# Side-chain replacements in a minibinder against THAP domain containing 4

The target is THAP domain containing 4 from Callorhinchus milii.

Target sequence: MASEPAQTCVHIHPAIEPLWWMLGTWISESPGEGSFPSIRPFTYLEKVQITYVGQPMLNFSFNAFDPDTKKPMHRESGFIRIKPGTNKVAFISAQNTGVVEIEEGEVKDRELTLASQSVNRMSFAKEPHVQQITRTFRLTAEGKLEQTVFMATDQQPLTQHLHITYTRSP

Starting binder: GLKVRIYLTPNEVFIIIDYTVDDGDTIYVFIMITNLEPGKEVTVKIELDGDDLTITVGEDKDYTVTKNDVEVKVSVEEN

Predicted complex (target, then binder):
């Protein structure tokens, strides 16, 4: 049933305005889909928190879990940084797989397109090793956040890996 | 001056306000109104009285930002 409207009012850094649409807590609408040539297709649920920091950046966390067992899966957190006065964005991430990576790209309207600049990993990270990541975030006309991730490894060219749609939580 | 940008989704209203006073200082305010029923209208009134910026959402709520106040205070009780 309908809940009461909620309001938030903050003094923001002006540089983050092009990223206004990403702010909030996001809950997967239906299970996301994961696939890759070397692994069995899978599904996952995910909670995303993208929050204001007071600087020309946003803080994010992605927390995925198994739809049936609710056991934790992928986790990723970091910053979405924007160069003030521009649409140039950096996505700076640390993953629970031991991967640390930086993606760069541009935001236009309600779409953020990113490609990896560097991908590093802990010395005991599992093979095959991720070599490239690209991703797109988009706010649909229905107000839902979509994320699509492409991945390349030392054994596979850039191939769609993840796709998921979220609804904004109060 | 005063510049206002309003962004809409089916369930949210997002308002970004930059208010520049005569000496060149600019204050940026972000207001997010969420949990709106699809098709429901919300009235937003933005008033400038000297250095005071007042933002009213619905009939009963407002937000006041002054020239010397770098912190925006929000009070929400009922529409």
């Amino acid at each position: 049933m309908a809940s009461e409207p909620a309001q938030t009012c903050v003094h923001i850094h002006p540089a983050i305005e092009p990223l206004w649409w990403m702010l909030g807590t996001w809950i997967s609408e239906s299970p996301g889909e994961g696939s890759f040539p070397s692994i069995r297709p899978f599904t996952y649920l995910e909670k995303v928190q993208i929050t204001y920091v007071g600087q020309p950046m946003l803080n994010f966390s992605f927390n995925a879990f198994d739809p049936d067992t609710k056991k934790p899966m992928h986790r990723e957190s970091g910053f979405i940084r924007i160069k003030p006065g521009t649409n140039k964005v950096a996505f700076i991430s640390a993953q629970n797989t031991g991967v640390v990576e930086i993606e760069e790209g541009e935001v236009k309207d309600r779409e953020l397109t990113l490609a990896s600049q560097s991908v590093n990993r802990m010395s005991f990270a599992k093979e095959p090793h991720v070599q490239q990541i690209t991703r797109t975030f988009r706010l649909t006309a229905e107000g839902k956040l979509e994320q699509t991730v492409f991945m390349a490894t030392d054994q596979q060219p850039l191939t769609q890996h993840l796709h998921i749609t979220y609804t904004r939580s109060p | 001056g005063l510049k206002v940008r309003i962004y809409l989704t089916p369930n949210e209203v997002f308002i970004i306000i930059d208010y520049t006073v005569d000496d060149g200082d600019t204050i940026y305010v972000f207001i997010m109104i969420t949990n709106l029923e699809p098709g429901k209208e919300v009235t937003v009134k933005i008033e400038l009285d000297g250095d005071d910026l007042t933002i009213t959402v619905g009939e009963d709520k407002d937000y006041t930002v002054t020239k010397n106040d770098v912190e925006v205070k929000v009070s929400v009780e009922e529409n």

All structures and binding outcomes here are computed predictions, not measurements.

Mutant 1. Ile31→Arg in the binder is predicted to be unfavorable for binding. In the starting design, our first incumbent, Ile31 lies on strand 3 against target Cys9. With arginine, the binder has no reliable placement on the target, perhaps because a long, charged side chain suits this nonpolar contact poorly.

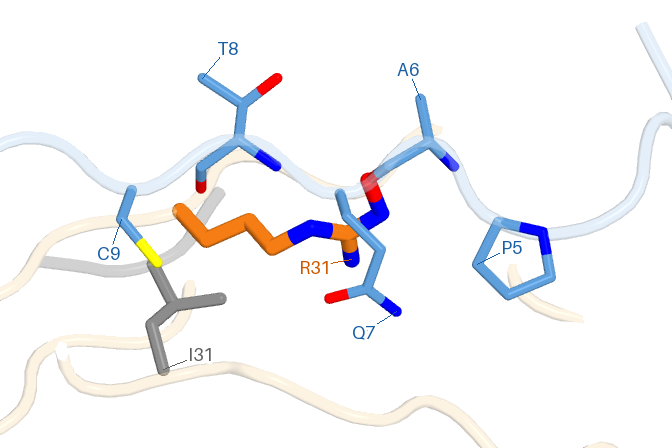
Ile31→Arg near target Gln7, Thr8 and Cys9, with the old side chain gray, the new one orange and target residues blue. Throughout, dashed lines are the polar contacts of just the one model drawn; the text goes by what most predictions agree on, which may be fewer bonds.

Mutant 2. The binder with Phe14→Trp/Glu37→Tyr/Val72→Phe is expected to bind less avidly than the incumbent. Phe14, on strand 2, rests against target Trp20 and Arg168, while the other two positions lie in loops with little target contact. That makes the bulkier ring at 14 a suspect, but the modelled complex is too uncertain to assign blame.

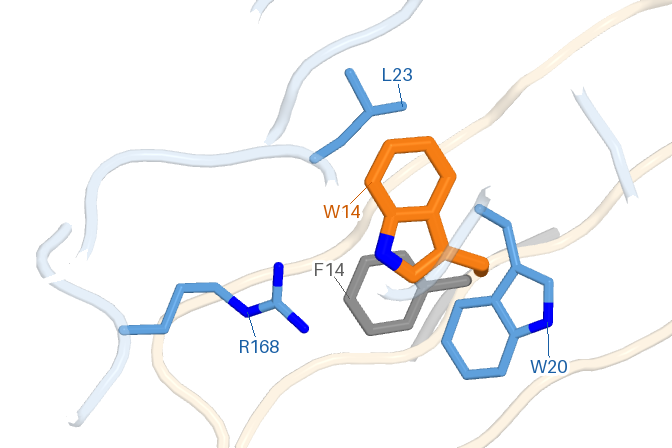
Phe14→Trp overlaid on the incumbent's pose, with target Trp20, Leu23 and Arg168.

Mutant 3. Should Ile33→Phe be made, recognition of the target is predicted to deteriorate. Ile33, on strand 3, leans on target Gln7. A rigid aromatic ring may not fit where the branched side chain does, although the mutant yields no dependable complex in which to check.

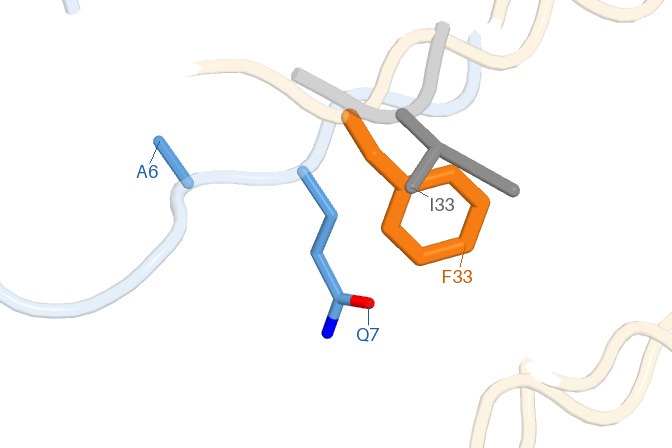
Ile33→Phe beside target Ala6 and Gln7.

Mutant 4. Phe14→Trp/Phe30→Val/Val57→Ala is computed to be unfavorable. Phe30, on strand 3, pairs its backbone with target Val10 and sets its ring among target Val10, Ile12 and Leu23. Val57, on strand 5, touches target Gln7. Shrinking both could cost hydrophobic contact, but the mutant's docking is uncertain and Trp14 may also contribute.

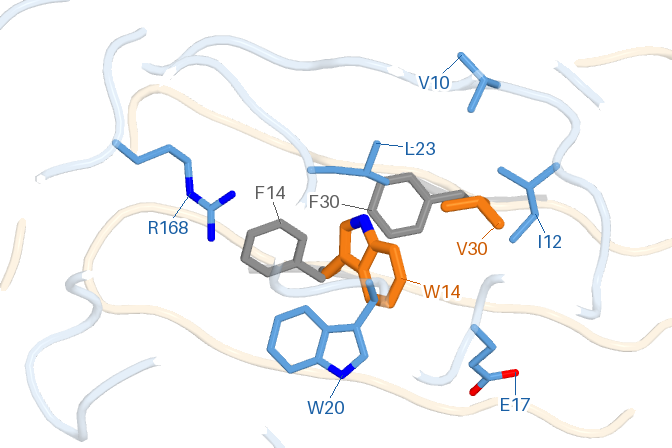
Phe30→Val and Phe14→Trp overlaid on the incumbent's pose, with target Val10, Ile12, Trp20, Leu23 and Arg168.

Mutant 5. With Tyr7→Phe/Thr34→Arg, the binder is expected to hold the target less avidly than the incumbent does. Tyr7, on strand 1, touches target Trp20 and hydrogen-bonds to target Glu17, while Thr34, on strand 3, pairs backbones with target Ala6. No trustworthy complex emerges. The lost tyrosine hydroxyl or the bulky new arginine could be responsible.

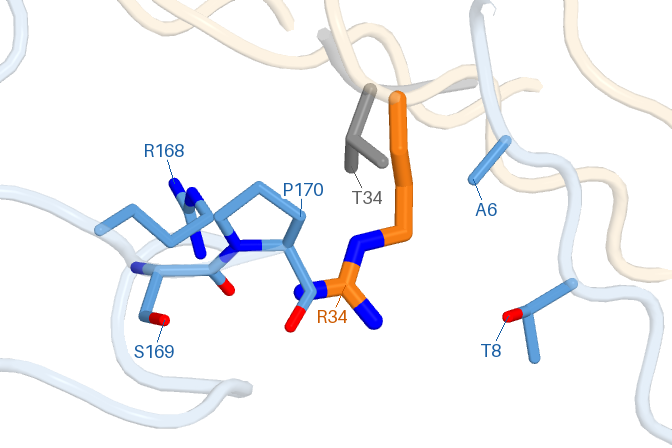
Thr34→Arg overlaid on the incumbent's pose, with target Ala6, Thr8, Arg168 and Pro170.

Mutant 6. Should Ile31→Arg/Tyr63→Ser/Thr64→Pro be introduced, predicted recognition declines. Arg31 is already unfavorable alone. On strand 6, serine also removes a tyrosine that hydrogen-bonds to target Gln7 and touches target Cys9, and proline may distort the strand. The mutant's placement is unresolved, and the starting design remains the incumbent.

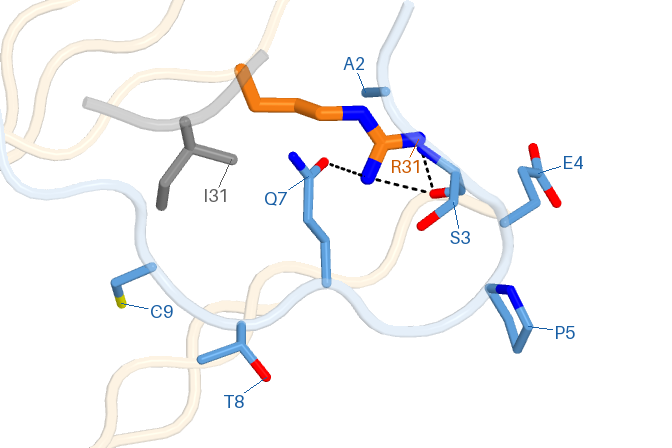
Ile31→Arg with target residues including Pro5, Gln7 and Cys9.

Mutant 7. For Glu12→Asp, the prediction is favorable. Both acids form a salt bridge from strand 2 to target Arg168, but aspartate is one carbon shorter. Elsewhere, binder Thr9 now meets target Trp20, and binder Thr34 meets target Arg168, suggesting that the shorter link lets the surfaces settle closer. This mutant becomes the incumbent.

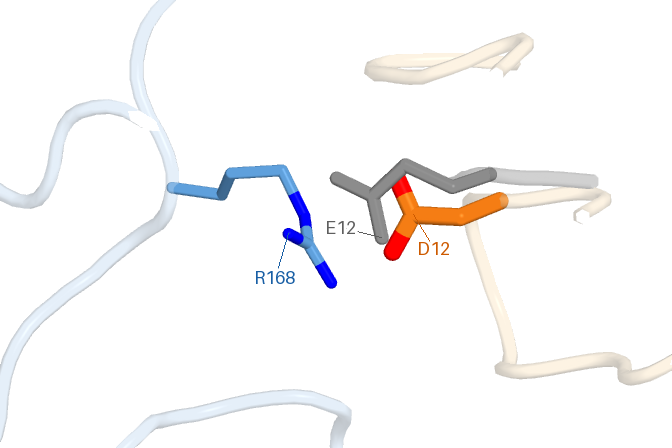
Glu12→Asp beside target Arg168.

Mutant 8. The binder with Phe14→Asp is expected to bind far less avidly than the incumbent. A small, charged group replaces the ring lying against target Trp20 and Arg168, and no credible bound arrangement remains. Any attraction to the arginine probably cannot repay the lost packing and the cost of stripping water from a carboxylate.

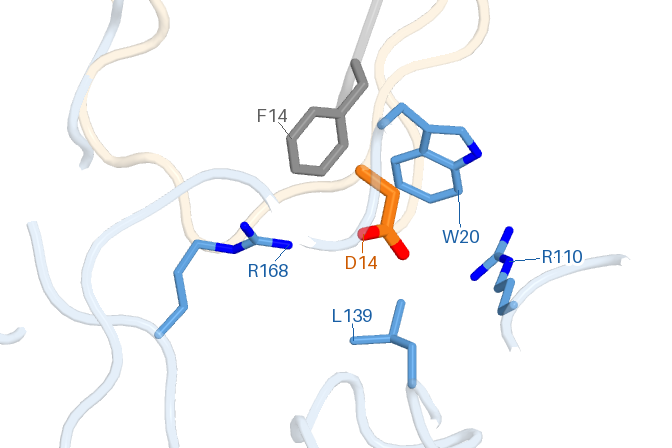
Phe14→Asp overlaid on the incumbent's pose, with target Trp20, Arg110, Leu139 and Arg168.

Mutant 9. Should Ile16→Phe be made in the binder, recognition is predicted to improve. In the incumbent, this strand 2 isoleucine contacts only target Glu17. Phenylalanine keeps that contact and also reaches the target's Trp20 and its own Ile16, so the larger ring appears to cover more nonpolar surface on the target helix. Phe16 is carried forward with Asp12.

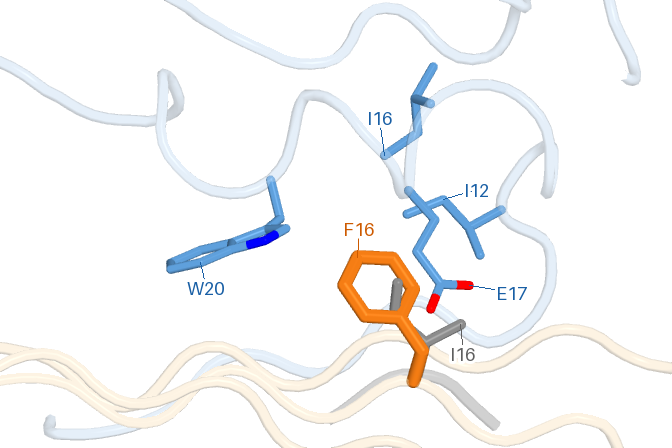
Binder Ile16→Phe among target Ile12, Ile16, Glu17 and Trp20.

Mutant 10. Tyr7→Trp/Leu8→Lys/Phe30→Leu is modelled as favorable. Trp7 preserves the hydrogen bond to target Glu17 and the contact with target Trp20, and Lys8 keeps a backbone hydrogen bond to target Arg110. Leu30 stays against target Ile12, gives up target Leu23 and regains the backbone pairing with target Val10 that the incumbent lacks. Binder Phe14 takes up Leu23, binder Phe16 shifts from target Ile16 to Ile12, and binder Val29 meets target His11. This suggests repacking, but no single replacement can be credited. All three enter the incumbent.

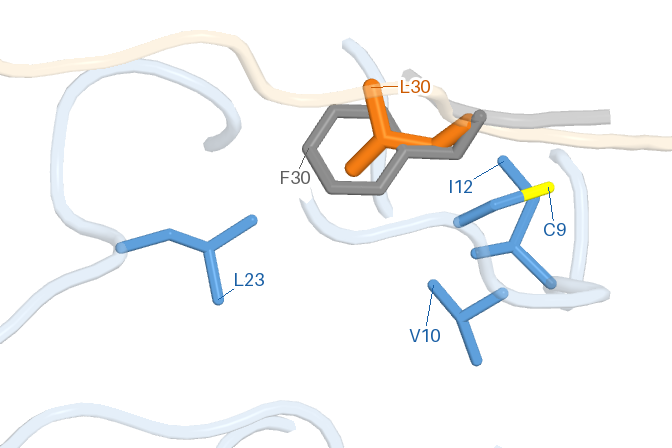
Phe30→Leu with target Cys9, Val10, Ile12 and Leu23.

Mutant 11. The binder with Tyr28→Arg/Ile31→Val is predicted to bind much less avidly than the incumbent. On strand 3, Arg28 still pairs backbones with target Ile12 and touches target Pro14, but loses the tyrosine's packing against Ile12. Val31 reaches target Gln7 but no longer Cys9. Binder strand 1 also loses its hydrogen bonds to target Glu17 and Arg110, so thinner packing on one strand may unsettle another.

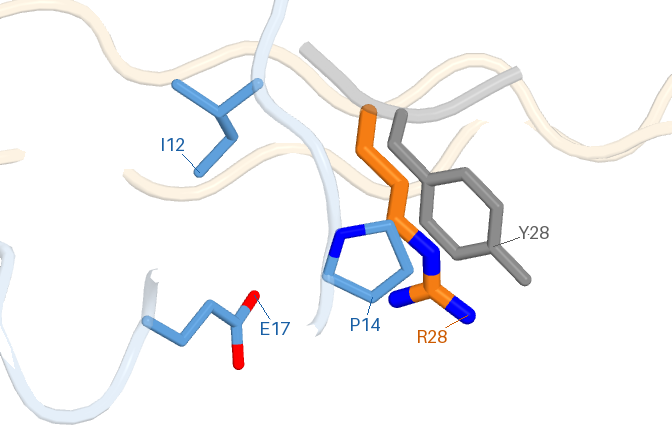
Tyr28→Arg near target Ile12, Pro14 and Glu17.

Mutant 12. Should Phe14→Arg/Leu36→Val be made, recognition is expected to deteriorate sharply. Phe14 now contacts target Trp20, Leu23 and Arg168, and Leu36, in a loop, touches target Pro5. The mutant cannot be placed with confidence. A positive charge in a largely hydrophobic site beside Arg168 is a plausible cause, though the shorter Val36 may add to the loss.

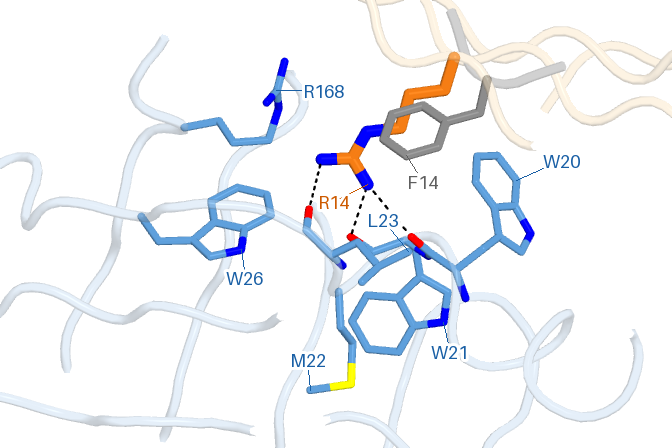
Phe14→Arg with target residues including Trp20, Leu23 and Arg168.

Mutant 13. Trp7→Tyr/Ile46→Thr has a favorable predicted effect. The restored tyrosine makes the same contacts with target Glu17 and Trp20 as tryptophan does. On strand 4, Ile46 rests against target Cys9, which threonine only grazes. These contacts do not explain the gain, and neither replacement is tested alone. Both are carried forward.

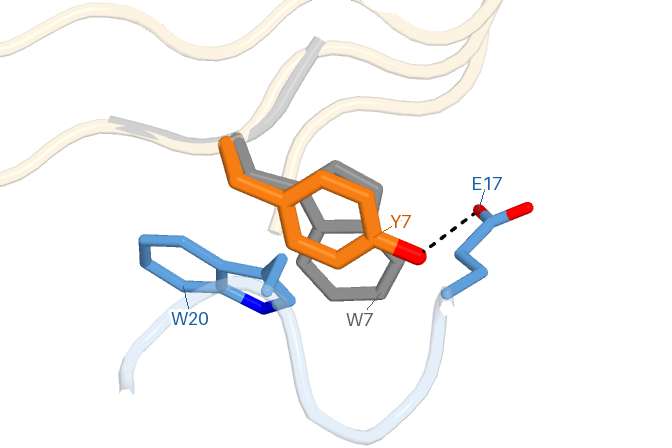
Trp7→Tyr beside target Glu17 and Trp20.

Mutant 14. The binder with Asn79→Gln is expected to bind about as avidly as the incumbent. At the binder's C terminus, either amide merely brushes target Arg110, so the extra carbon seems to have little to act on. The incumbent keeps Asn79.

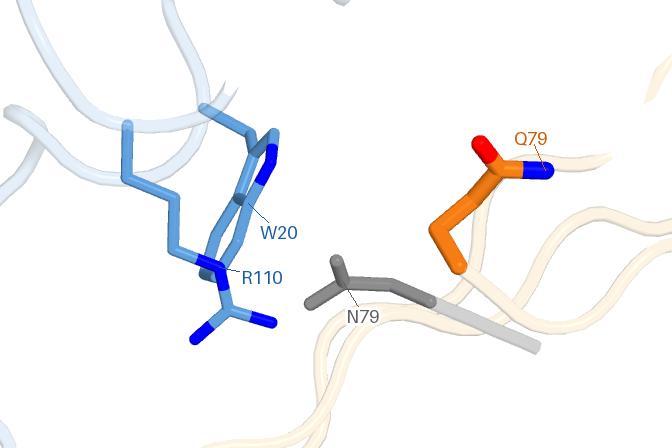
Asn79→Gln with target Trp20 and Arg110.

Mutant 15. Should Thr9→Ser/Leu30→Phe/Met32→Glu be introduced, modelled recognition falls steeply. Ser9 loses threonine's contact with target Trp20, while Phe30 adds packing against target Val10 and Leu23, and binder Phe14 loses Leu23. On strand 3, Glu32 retains backbone pairing with target Thr8 but lacks methionine's packing against Thr8 and Leu23. Since earlier incumbents accommodate Phe30, a charge at 32 is a likelier culprit, though it is not isolated. None is kept.

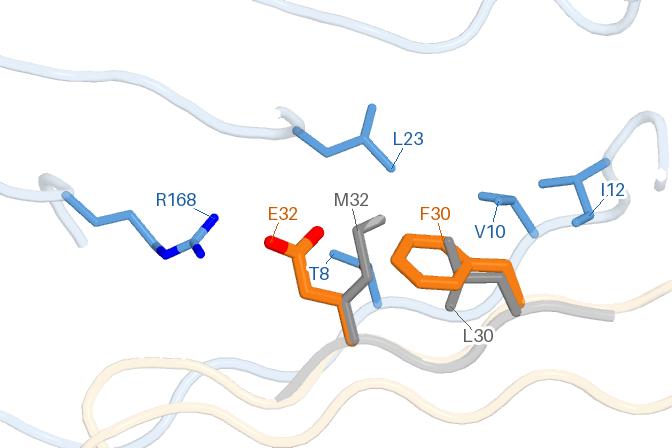
Leu30→Phe and Met32→Glu with target Thr8, Val10, Ile12, Leu23 and Arg168.

Mutant 16. Arg5→Val is computed to have essentially no effect. Arg5, on strand 1, forms a salt bridge with target Glu17, which valine hardly reaches. The bridge apparently adds little, as is common when water competes for both charges. The incumbent is unchanged.

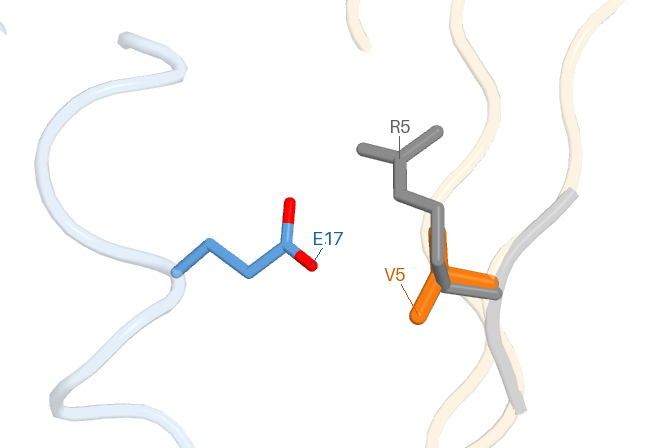
Arg5→Val beside target Glu17.

Mutant 17. The binder with Phe16→His is predicted to bind far less avidly than the incumbent. Phenylalanine spans target Ile12, Glu17 and Trp20, whereas histidine retains only Trp20. The hydrogen bonds from binder Tyr7 to target Glu17 and from binder Lys8 to target Arg110 also disappear, despite new contacts with target Arg110 and Gly143. A smaller, more polar ring seems unable to seat this part of the binder as well. Phe16 stays.

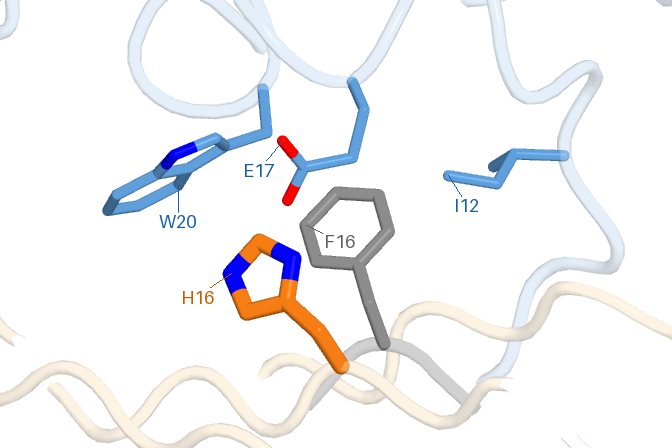
Phe16→His among target Ile12, Glu17 and Trp20.

Mutant 18. Should Val29→Ser be made, recognition is expected to continue much as before. Val29, on strand 3, lies against target His11, while serine only skims that residue and its neighbors. This contact appears dispensable, and the incumbent stands.

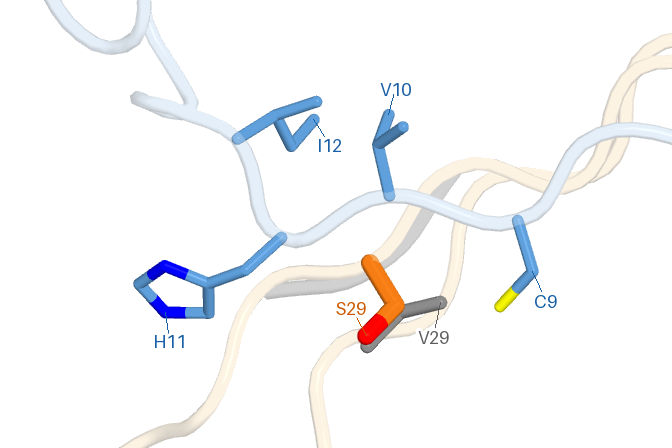
Val29→Ser with target Cys9, Val10, His11 and Ile12.

The best design overall is mutant 13, which is predicted to bind far better than the start and has a confidently modelled interface. It carries Leu8→Lys/Glu12→Asp/Ile16→Phe/Phe30→Leu/Ile46→Thr.

Final binder: GLKVRIYKTPNDVFIFIDYTVDDGDTIYVLIMITNLEPGKEVTVKTELDGDDLTITVGEDKDYTVTKNDVEVKVSVEEN

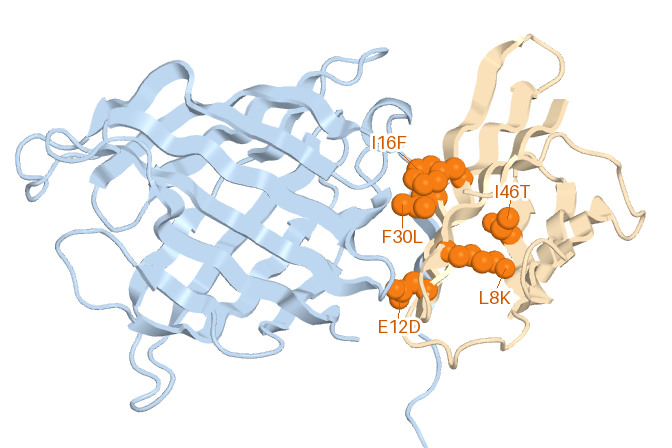
The final complex, with the target pale blue, the binder pale orange and side chains that differ from the start as orange spheres.

The predictions favor a binder that pairs a strand with the target's N-terminal segment. Binder positions 28, 30, 32 and 34 form backbone hydrogen bonds with target Ile12, Val10, Thr8 and Ala6, respectively. The favored side chains along this strand are uncharged and mostly hydrophobic: Tyr28, Leu30, Ile31, Met32, Ile33 and Thr34. Alongside it, the predictions favor phenylalanine at binder positions 14 and 16 to cover target Ile12, Trp20 and Leu23, and the short acid Asp12 opposite target Arg168. At binder position 7, an aromatic hydrogen-bond donor, either tyrosine or tryptophan, engages target Glu17.

The predictions disfavor aspartate at binder position 14, histidine at 16, arginine at 31 and phenylalanine at 33, each tested alone. Tryptophan or arginine at 14 and charges at 28, 32 or 34 are also suspect, though seen only in combinations. Positions 5, 29 and 79 tolerate the replacements tried, so a visible contact, even a salt bridge, need not matter to predicted binding.